# Side-chain changes in a minibinder for a Chloroflexota nucleotidyltransferase domain-containing protein

Target, a nucleotidyltransferase domain-containing protein from a Chloroflexota bacterium: MQSDASAMISEAKHAILEKAGKHVRLLVLYGSEARREATPESDIDLLVVLDVRDASAEQLMEDAVYDVMWKHGFPRLVSLCFMTAGDFQRQSQRGYSFVRNVEEEGIVLWQAA

Starting binder: SPLSVEEMRRILEEAAARPGTSISEVKALGREMLRAMKDPEAAKEIYRVLTEILKEMQDREAANAAQ

Here is the predicted structure of the unmutated complex.
Amino acid sequence: MQSDASAMISEAKHAILEKAGKHVRLLVLYGSEARREATPESDIDLLVVLDVRDASAEQLMEDAVYDVMWKHGFPRLVSLCFMTAGDFQRQSQRGYSFVRNVEEEGIVLWQAA
Amino acid sequence: SPLSVEEMRRILEEAAARPGTSISEVKALGREMLRAMKDPEAAKEIYRVLTEILKEMQDREAANAAQ
Repeated sequence: MQSDASAMISEAKHAILEKAGKHVRLLVLYGSEARREATPESDIDLLVVLDVRDASAEQLMEDAVYDVMWKHGFPRLVSLCFMTAGDFQRQSQRGYSFVRNVEEEGIVLWQAA
Repeated sequence: SPLSVEEMRRILEEAAARPGTSISEVKALGREMLRAMKDPEAAKEIYRVLTEILKEMQDREAANAAQ
């Protein structure tokens, strides 16, 4: 993991949890960064698992992540994907490829107790 | 002269509506717009538009996969 990506990932995690942490069950890095196949132009992909979908909380997290990207000058986009814990479990049981890839390759950045 | 926020919004919306445009292509277009922007408030509006569009595209793909 490159040092600028590591700093952005850590700052994004902190910003998400500071703004809306009580809504978050699980925060996972996935995609090319988690597979260690990222290029300097690759996005940083974060899955945010929530108890329920909440448009206001999701917007707060998007805005918080935007501030991290602006601070760094947009070397990468940080892309958020939101799912409920129930939907994550259902898709896992059904073998959907996105959730399977997250389970196989994802790096858990934070999990609610 | 530089594009307005409204012109950039229309460019992103048109790209996302074009048949065959992938999520990756829309992300790349938005990233290049954001890197070129100098006004943080305008860039934040474009980022919000981008995330709304990407979320709609992701939701549409998830719904199609479930059928």

All structures and binding effects described here were computed, not measured.

## A43→I

Binder residue A43, in helix 3, lay against target Y66 and W70. Carrying A43→I, the binder was predicted to bind far more weakly than the parent sequence, here the starting design. No reliable bound structure emerged. The branched isoleucine was probably too bulky for the space beside these aromatic rings.

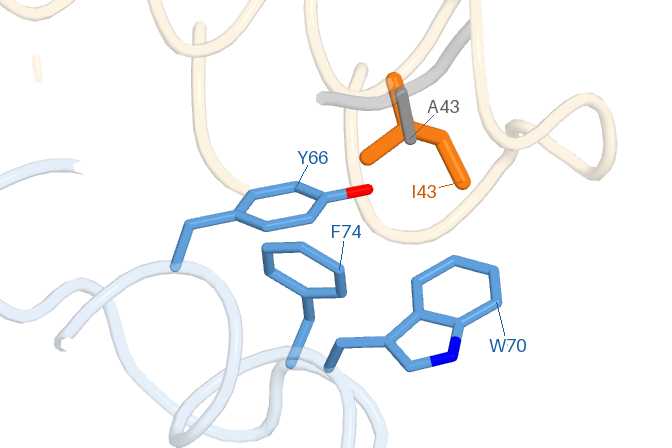
A43→I beside target Y66, W70 and F74, with the old side chain in gray, the new one in orange and target residues in blue. Dashes in these pictures mark polar contacts in a single prediction; the discussion ignores those that don't recur across predictions.

## K27→Q

In helix 2, binder K27 formed salt bridges with target D43 and D45. With K27→Q, the predicted interaction roughly matched that of the parent sequence, which was retained. Glutamine hydrogen-bonded to target D43, which may have offset the lost charge pairing in this background.

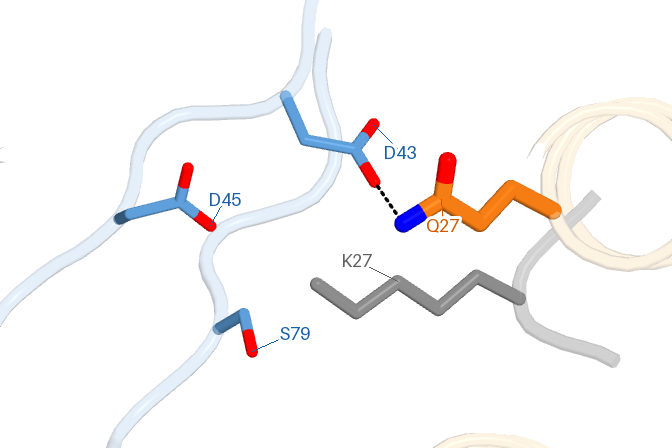
K27→Q near target D43, D45 and S79.

## K38→R, Y47→R and L50→A

Binder K38, in a loop, grazed target W70. In helix 3, Y47 lay against target E62, Y66 and M69 and hydrogen-bonded to E62 and the V78 backbone, while L50 touched target L77. K38→R, Y47→R and L50→A rendered the binder far less potent in the prediction. The complex could not be modelled with confidence. Loss of the aromatic ring and of leucine's hydrophobic bulk were both plausible causes.

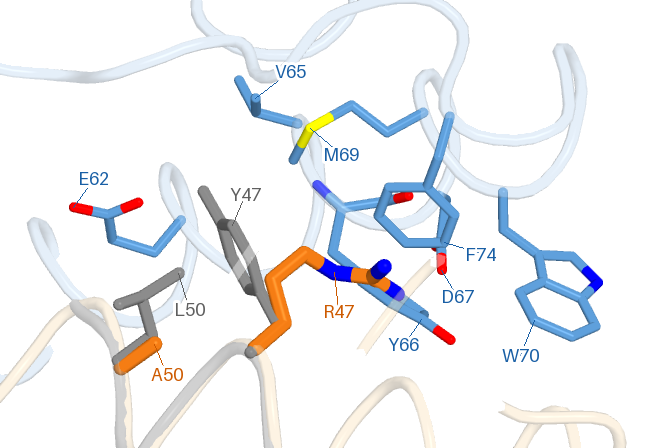
Y47→R and L50→A, overlaid on the parent pose, near target E62, Y66 and M69.

## L34→M, T51→N and A62→S

Binder L34, in helix 2, touched target F74. In helix 3, T51 rested on target E62, and A62 had no persistent contact. When L34→M, T51→N and A62→S were introduced, predicted binding improved, and this variant became the parent sequence.

M34 reached target Y66 as well as F74, N51 stayed against E62, and S62 remained free. Hydrogen bonds from binder Y47 to target E62 and from the binder K44 backbone to target Y66 disappeared. Flexible methionine may have fitted the aromatic surface better, but no change was tested alone.

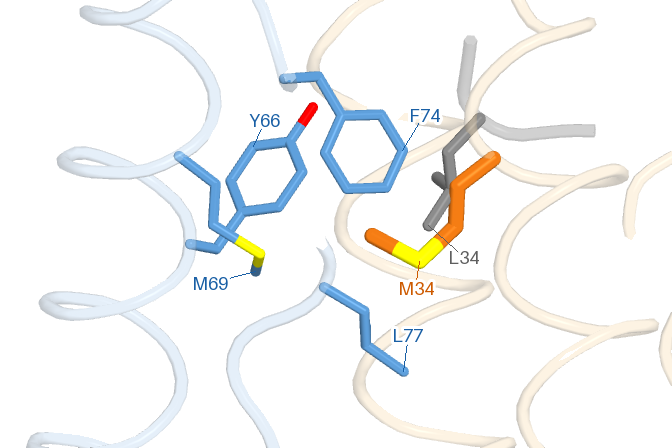
L34→M near target Y66, M69, F74 and L77.

## R31→I, A43→I and A66→L

Binder R31, in helix 2, paired with target D43 and lay along L77. In helix 3, A43 touched target Y66, and A66 touched target Y96. The computed outcome of R31→I, A43→I and A66→L was a large loss of binding. No dependable pose was found. A43→I had been damaging alone and may have sufficed, leaving the effects of the other changes unknown.

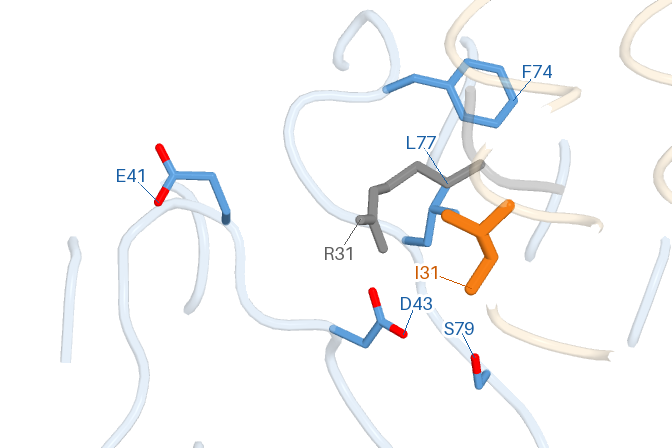
R31→I near target D43, F74 and L77.

## R48→D, L50→V and A66→K

Along binder helix 3, R48 formed a salt bridge with target D63, L50 touched target L77, and A66 touched target Y96. Carrying R48→D, L50→V and A66→K, the binder was severely impaired in predicted binding.

None of the new residues kept a stable contact. Binder R31 left target D43 for the backbone of F74 and P75, while K27 lost target L77 and M34 lost target Y66. Aspartate would be repelled by D63 and valine was probably too short to reach L77, although neither effect was isolated.

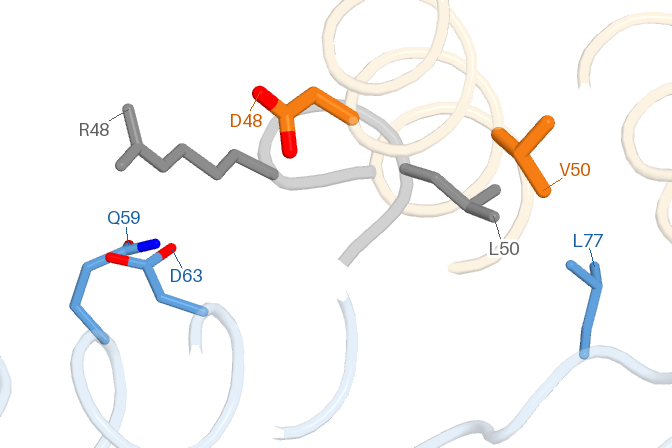
R48→D and L50→V near target Q59, D63 and L77.

## K27→Q in the M34, N51, S62 background

Binder K27 now paired with target D45 and lay against L77. With K27→Q, the modelled interaction was far weaker than that of the parent sequence. The variant had no credible docked position. Because the same change had been neutral earlier, the value of lysine apparently depended on the background; the contacts did not explain why.

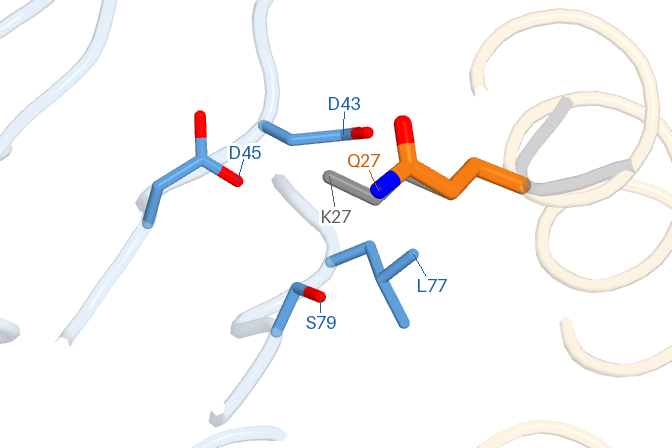
K27→Q, overlaid on the parent pose, near target D43, D45 and L77.

## Y47→F

Binder Y47 lay among target E62, Y66, M69 and L77 and hydrogen-bonded to the V78 backbone. Y47→F left the binder neither more nor less potent in the prediction, and it was not adopted. Phenylalanine lost the hydrogen bond but kept the packing and added target V65, while binder K27 gained a hydrogen bond to target S79. The ring therefore seemed more important than its hydroxyl.

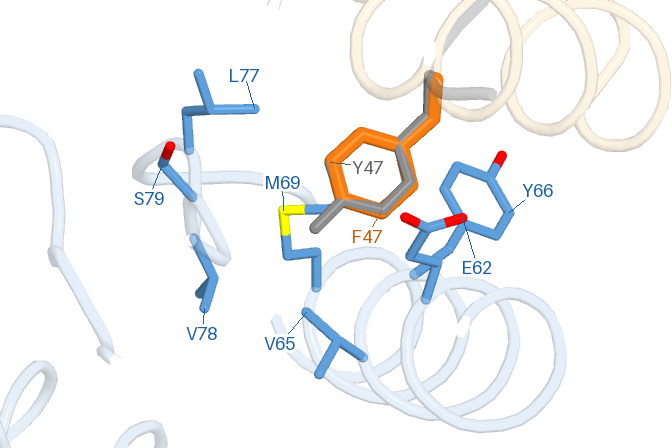
Y47→F among target E62, V65, Y66, M69 and L77.

## R31→V, R35→A and L50→K

Binder R31 paired with target D43 and, like L50, touched target L77. R35, in helix 2, lay on target F74 and hydrogen-bonded to the P75 backbone. When R31→V, R35→A and L50→K were introduced, predicted binding declined sharply. The binder's placement became uncertain. Removing the arginines' polar anchors or placing a charge beside hydrophobic L77 could each have contributed.

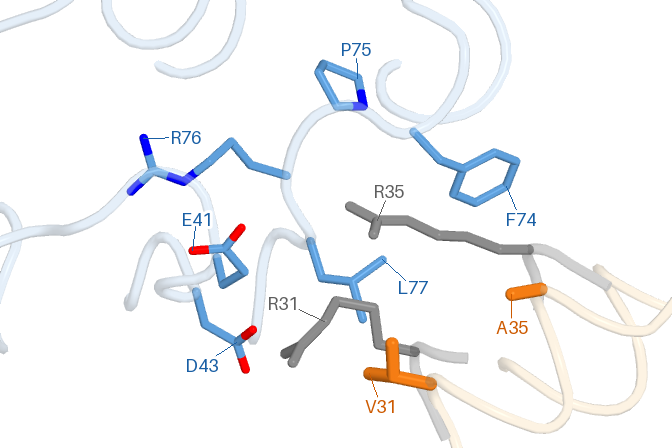
R31→V and R35→A near target D43, F74, P75 and L77.

## L50→E

Binder L50 made a nonpolar contact with target L77. The predicted outcome of L50→E was a loss of binding, and leucine was kept. Glutamate gave up that contact and sat near the like-charged target D43, so poorer packing and repulsion were the likely causes. Binder Y47 and R48 gained packing, while P40 lost its backbone hydrogen bond to target Y66 and N51 lost its contact with target E62.

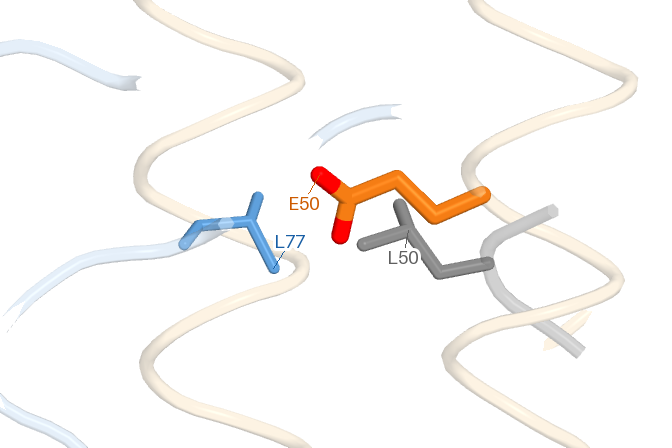
L50→E beside target L77.

## K27→P, M34→F and K38→L

Binder K27 engaged target D45 and L77, M34 lay against target Y66 and F74, and K38 had no lasting contact. Carrying K27→P, M34→F and K38→L, the binder was predicted to be greatly impaired in binding. No trustworthy complex was obtained. Proline may have distorted helix 2, and rigid phenylalanine may not have fitted where methionine did.

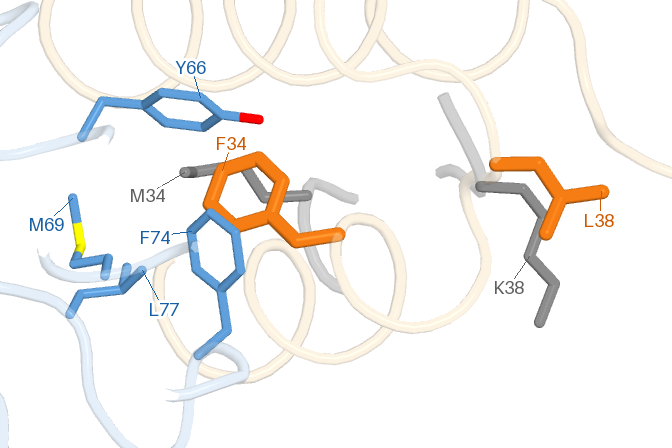
M34→F and K38→L near target Y66, M69, F74 and L77.

## R31→L, R35→K and R48→T

Binder R31 and R48 formed salt bridges with target D43 and D63, respectively, and R35 engaged target F74 and the P75 backbone. With R31→L, R35→K and R48→T, the computed interaction was weaker than that of the parent sequence.

The binder shifted on the target. L31 lay on target F74 and L77, K35 kept only F74, and T48 made no stable contact. Binder K44 took over target D63, but K27 lost target D45, and M34 and A43 lost target Y66. The arginines' polar contacts had probably helped, as a group, to position the helices.

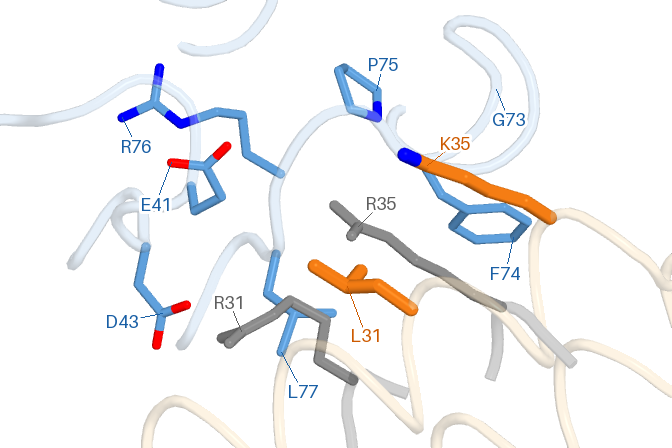
R31→L and R35→K near target D43, F74, P75 and L77.

## Q58→I

Binder Q58, in helix 3, only brushed target C81. Q58→I rendered the binder far more potent in the prediction, and this variant became the parent sequence.

Isoleucine packed against target F98, probably covering a hydrophobic patch that suited the polar glutamine poorly. Binder M34 also gained target L77, R48 reached target E62, and N51 exchanged packing on E62 for a hydrogen bond. At the start of helix 3, P40 lost its contacts with target Y66 and W70.

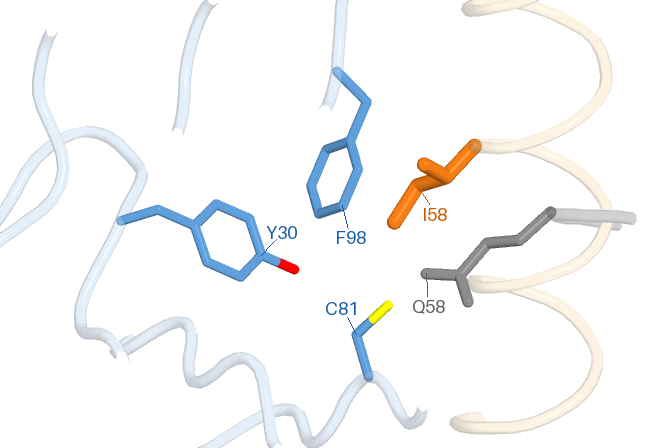
Q58→I near target Y30, C81 and F98.

## A66→N

Near the binder's C-terminus, A66 rested on target Y96. When A66→N was introduced, predicted binding held steady, and alanine was retained. Asparagine kept that contact and hydrogen-bonded to target R100 and the G95 backbone. At the edge of the interface, these bonds may simply have replaced bonds to water.

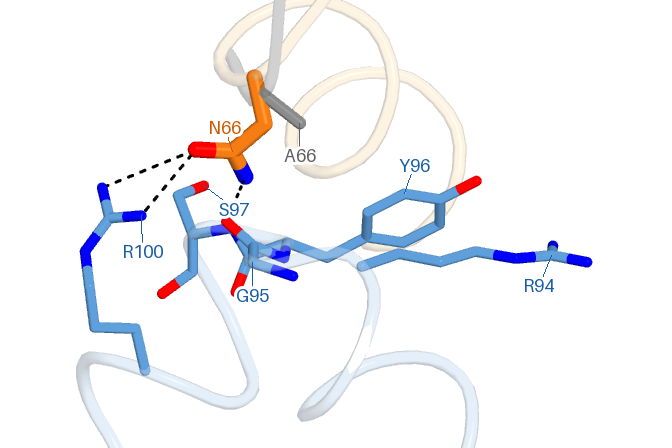
A66→N near target G95, Y96 and R100.

## D59→M

Binder D59, in helix 3, made marginal contact with target Q91. The computed outcome of D59→M was no real change in binding, and the parent sequence stood. Methionine packed against target M83 and F98. Binder K55 gained a hydrogen bond to the target F82 backbone but approached the like-charged target R53, which may have cancelled any benefit.

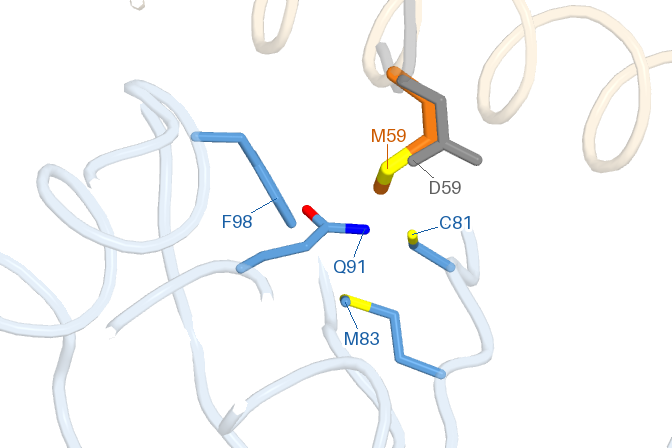
D59→M near target M83, Q91 and F98.

## K38→E

The binder's loop residue K38 had no persistent target contact. Carrying K38→E, the binder was essentially unchanged in predicted binding, and lysine was kept. Glutamate also stayed clear of the target, which probably explained why the charge reversal mattered so little.

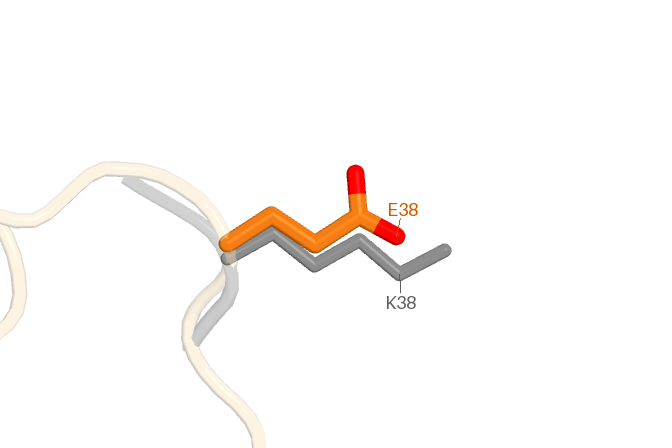
K38→E, with no target residue close enough to be drawn.

## S22→T, K38→E and D59→M

Binder loop residues S22 and K38 lacked stable target contacts, and D59 grazed target Q91. With S22→T, K38→E and D59→M, the predicted interaction about equalled that of the parent sequence, which remained in place. T22 and E38 stayed free, while M59 and K55 behaved as they had with D59→M alone. The loop changes apparently added nothing.

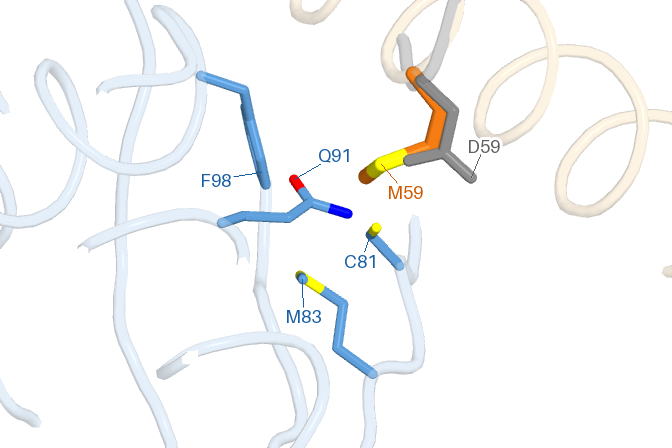
D59→M from the combined variant, near target M83, Q91 and F98.

## K27→Q, K38→E and A43→G

Binder K27 paired with target D45 and lay against D43 and L77; K38 was free, and A43 touched target Y66. K27→Q, K38→E and A43→G made the binder neither more nor less potent in the prediction and were not carried forward.

Q27 kept the packing and hydrogen-bonded to target D45, while E38 and G43 only skimmed target W70 and Y66, respectively. Binder R31 moved from target F74 to R76, and Y47 gained packing on target V78. The tolerance of glycine fitted a need for a small residue at position 43. Glutamine at 27 again seemed to depend on its background.

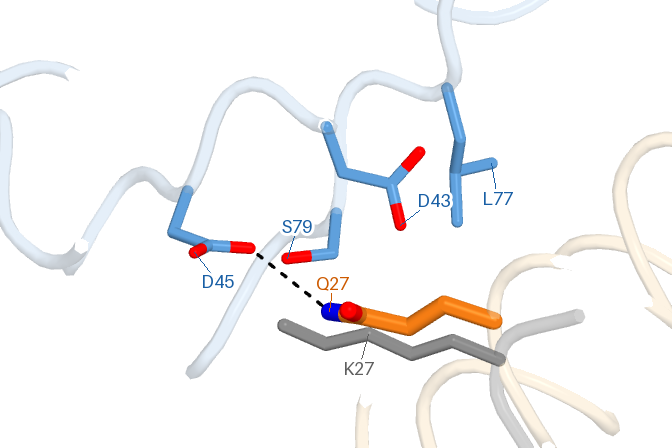
K27→Q near target D43, D45 and L77.

## M34→F, S62→F and A66→E

Binder M34 spanned target Y66, F74 and L77. S62 lay against target F98 and hydrogen-bonded to the backbone of S97 and F98, and A66 touched target Y96. When M34→F, S62→F and A66→E were introduced, predicted binding fell steeply.

F34 lost target Y66, F62 touched target S97 and F98 without hydrogen bonding, and E66 hardly reached target Y96. Binder R31 also lost target F74, and A63 lost target Y96. The bulky rings may have prevented close approach, but no single change could be held responsible.

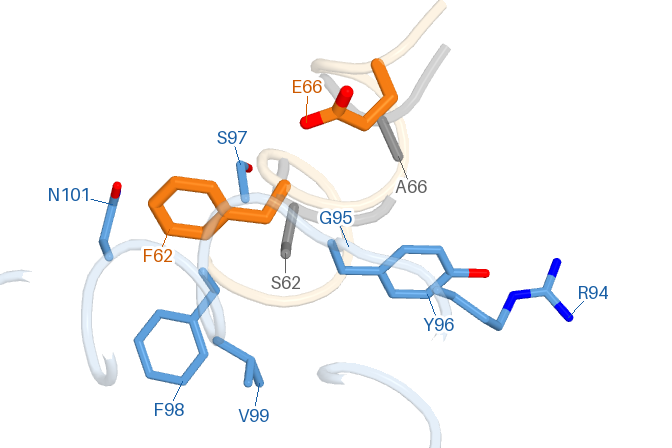
S62→F and A66→E near target Y96, S97 and F98.

## Best design and the target's preferences

The best design carried L34→M, T51→N, Q58→I and A62→S. Its interface was modelled with confidence, and it was predicted to bind far better than the starting design.

Final binder: SPLSVEEMRRILEEAAARPGTSISEVKALGREMMRAMKDPEAAKEIYRVLNEILKEMIDRESANAAQ

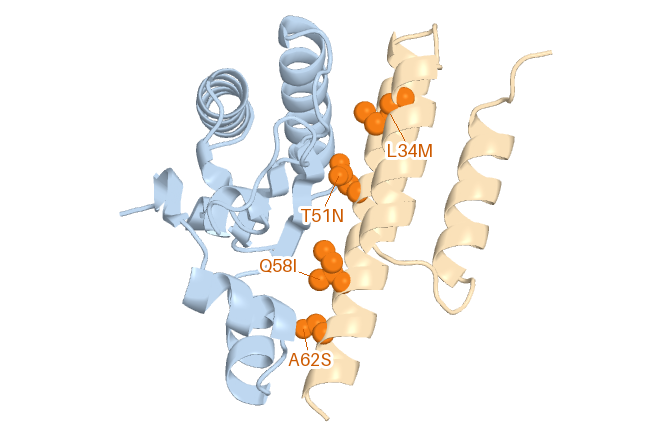
The final complex, with the target in pale blue, the binder in pale orange and the side chains that differ from the start as orange spheres.

The predictions favored hydrophobic coverage of two target regions. Target F98 was best served by isoleucine at binder position 58, the only single change that improved predicted binding. The surface around target Y66, M69, F74 and L77 suited an aromatic ring at binder position 47, leucine at 50, methionine at 34 and a small residue at 43.

Around this core, the predictions favored keeping binder K27, R31 and R48 opposite target D45, D43 and D63, and R35 against the backbone of target F74 and P75. Binder N51 hydrogen-bonded to target E62 and the L80 backbone, and S62 to the backbone of target S97 and F98. Support for the arginines, M34, N51 and S62 came only from combined changes, and the need for K27 varied with background.

The clearest changes to avoid were isoleucine at binder position 43 and glutamate at 50. Phenylalanine at 34 or 62 and replacements of R31 or R48 appeared only in variants with weaker predicted binding. Extra contacts from positions 59 and 66, and charge reversal at 38, brought no predicted gain.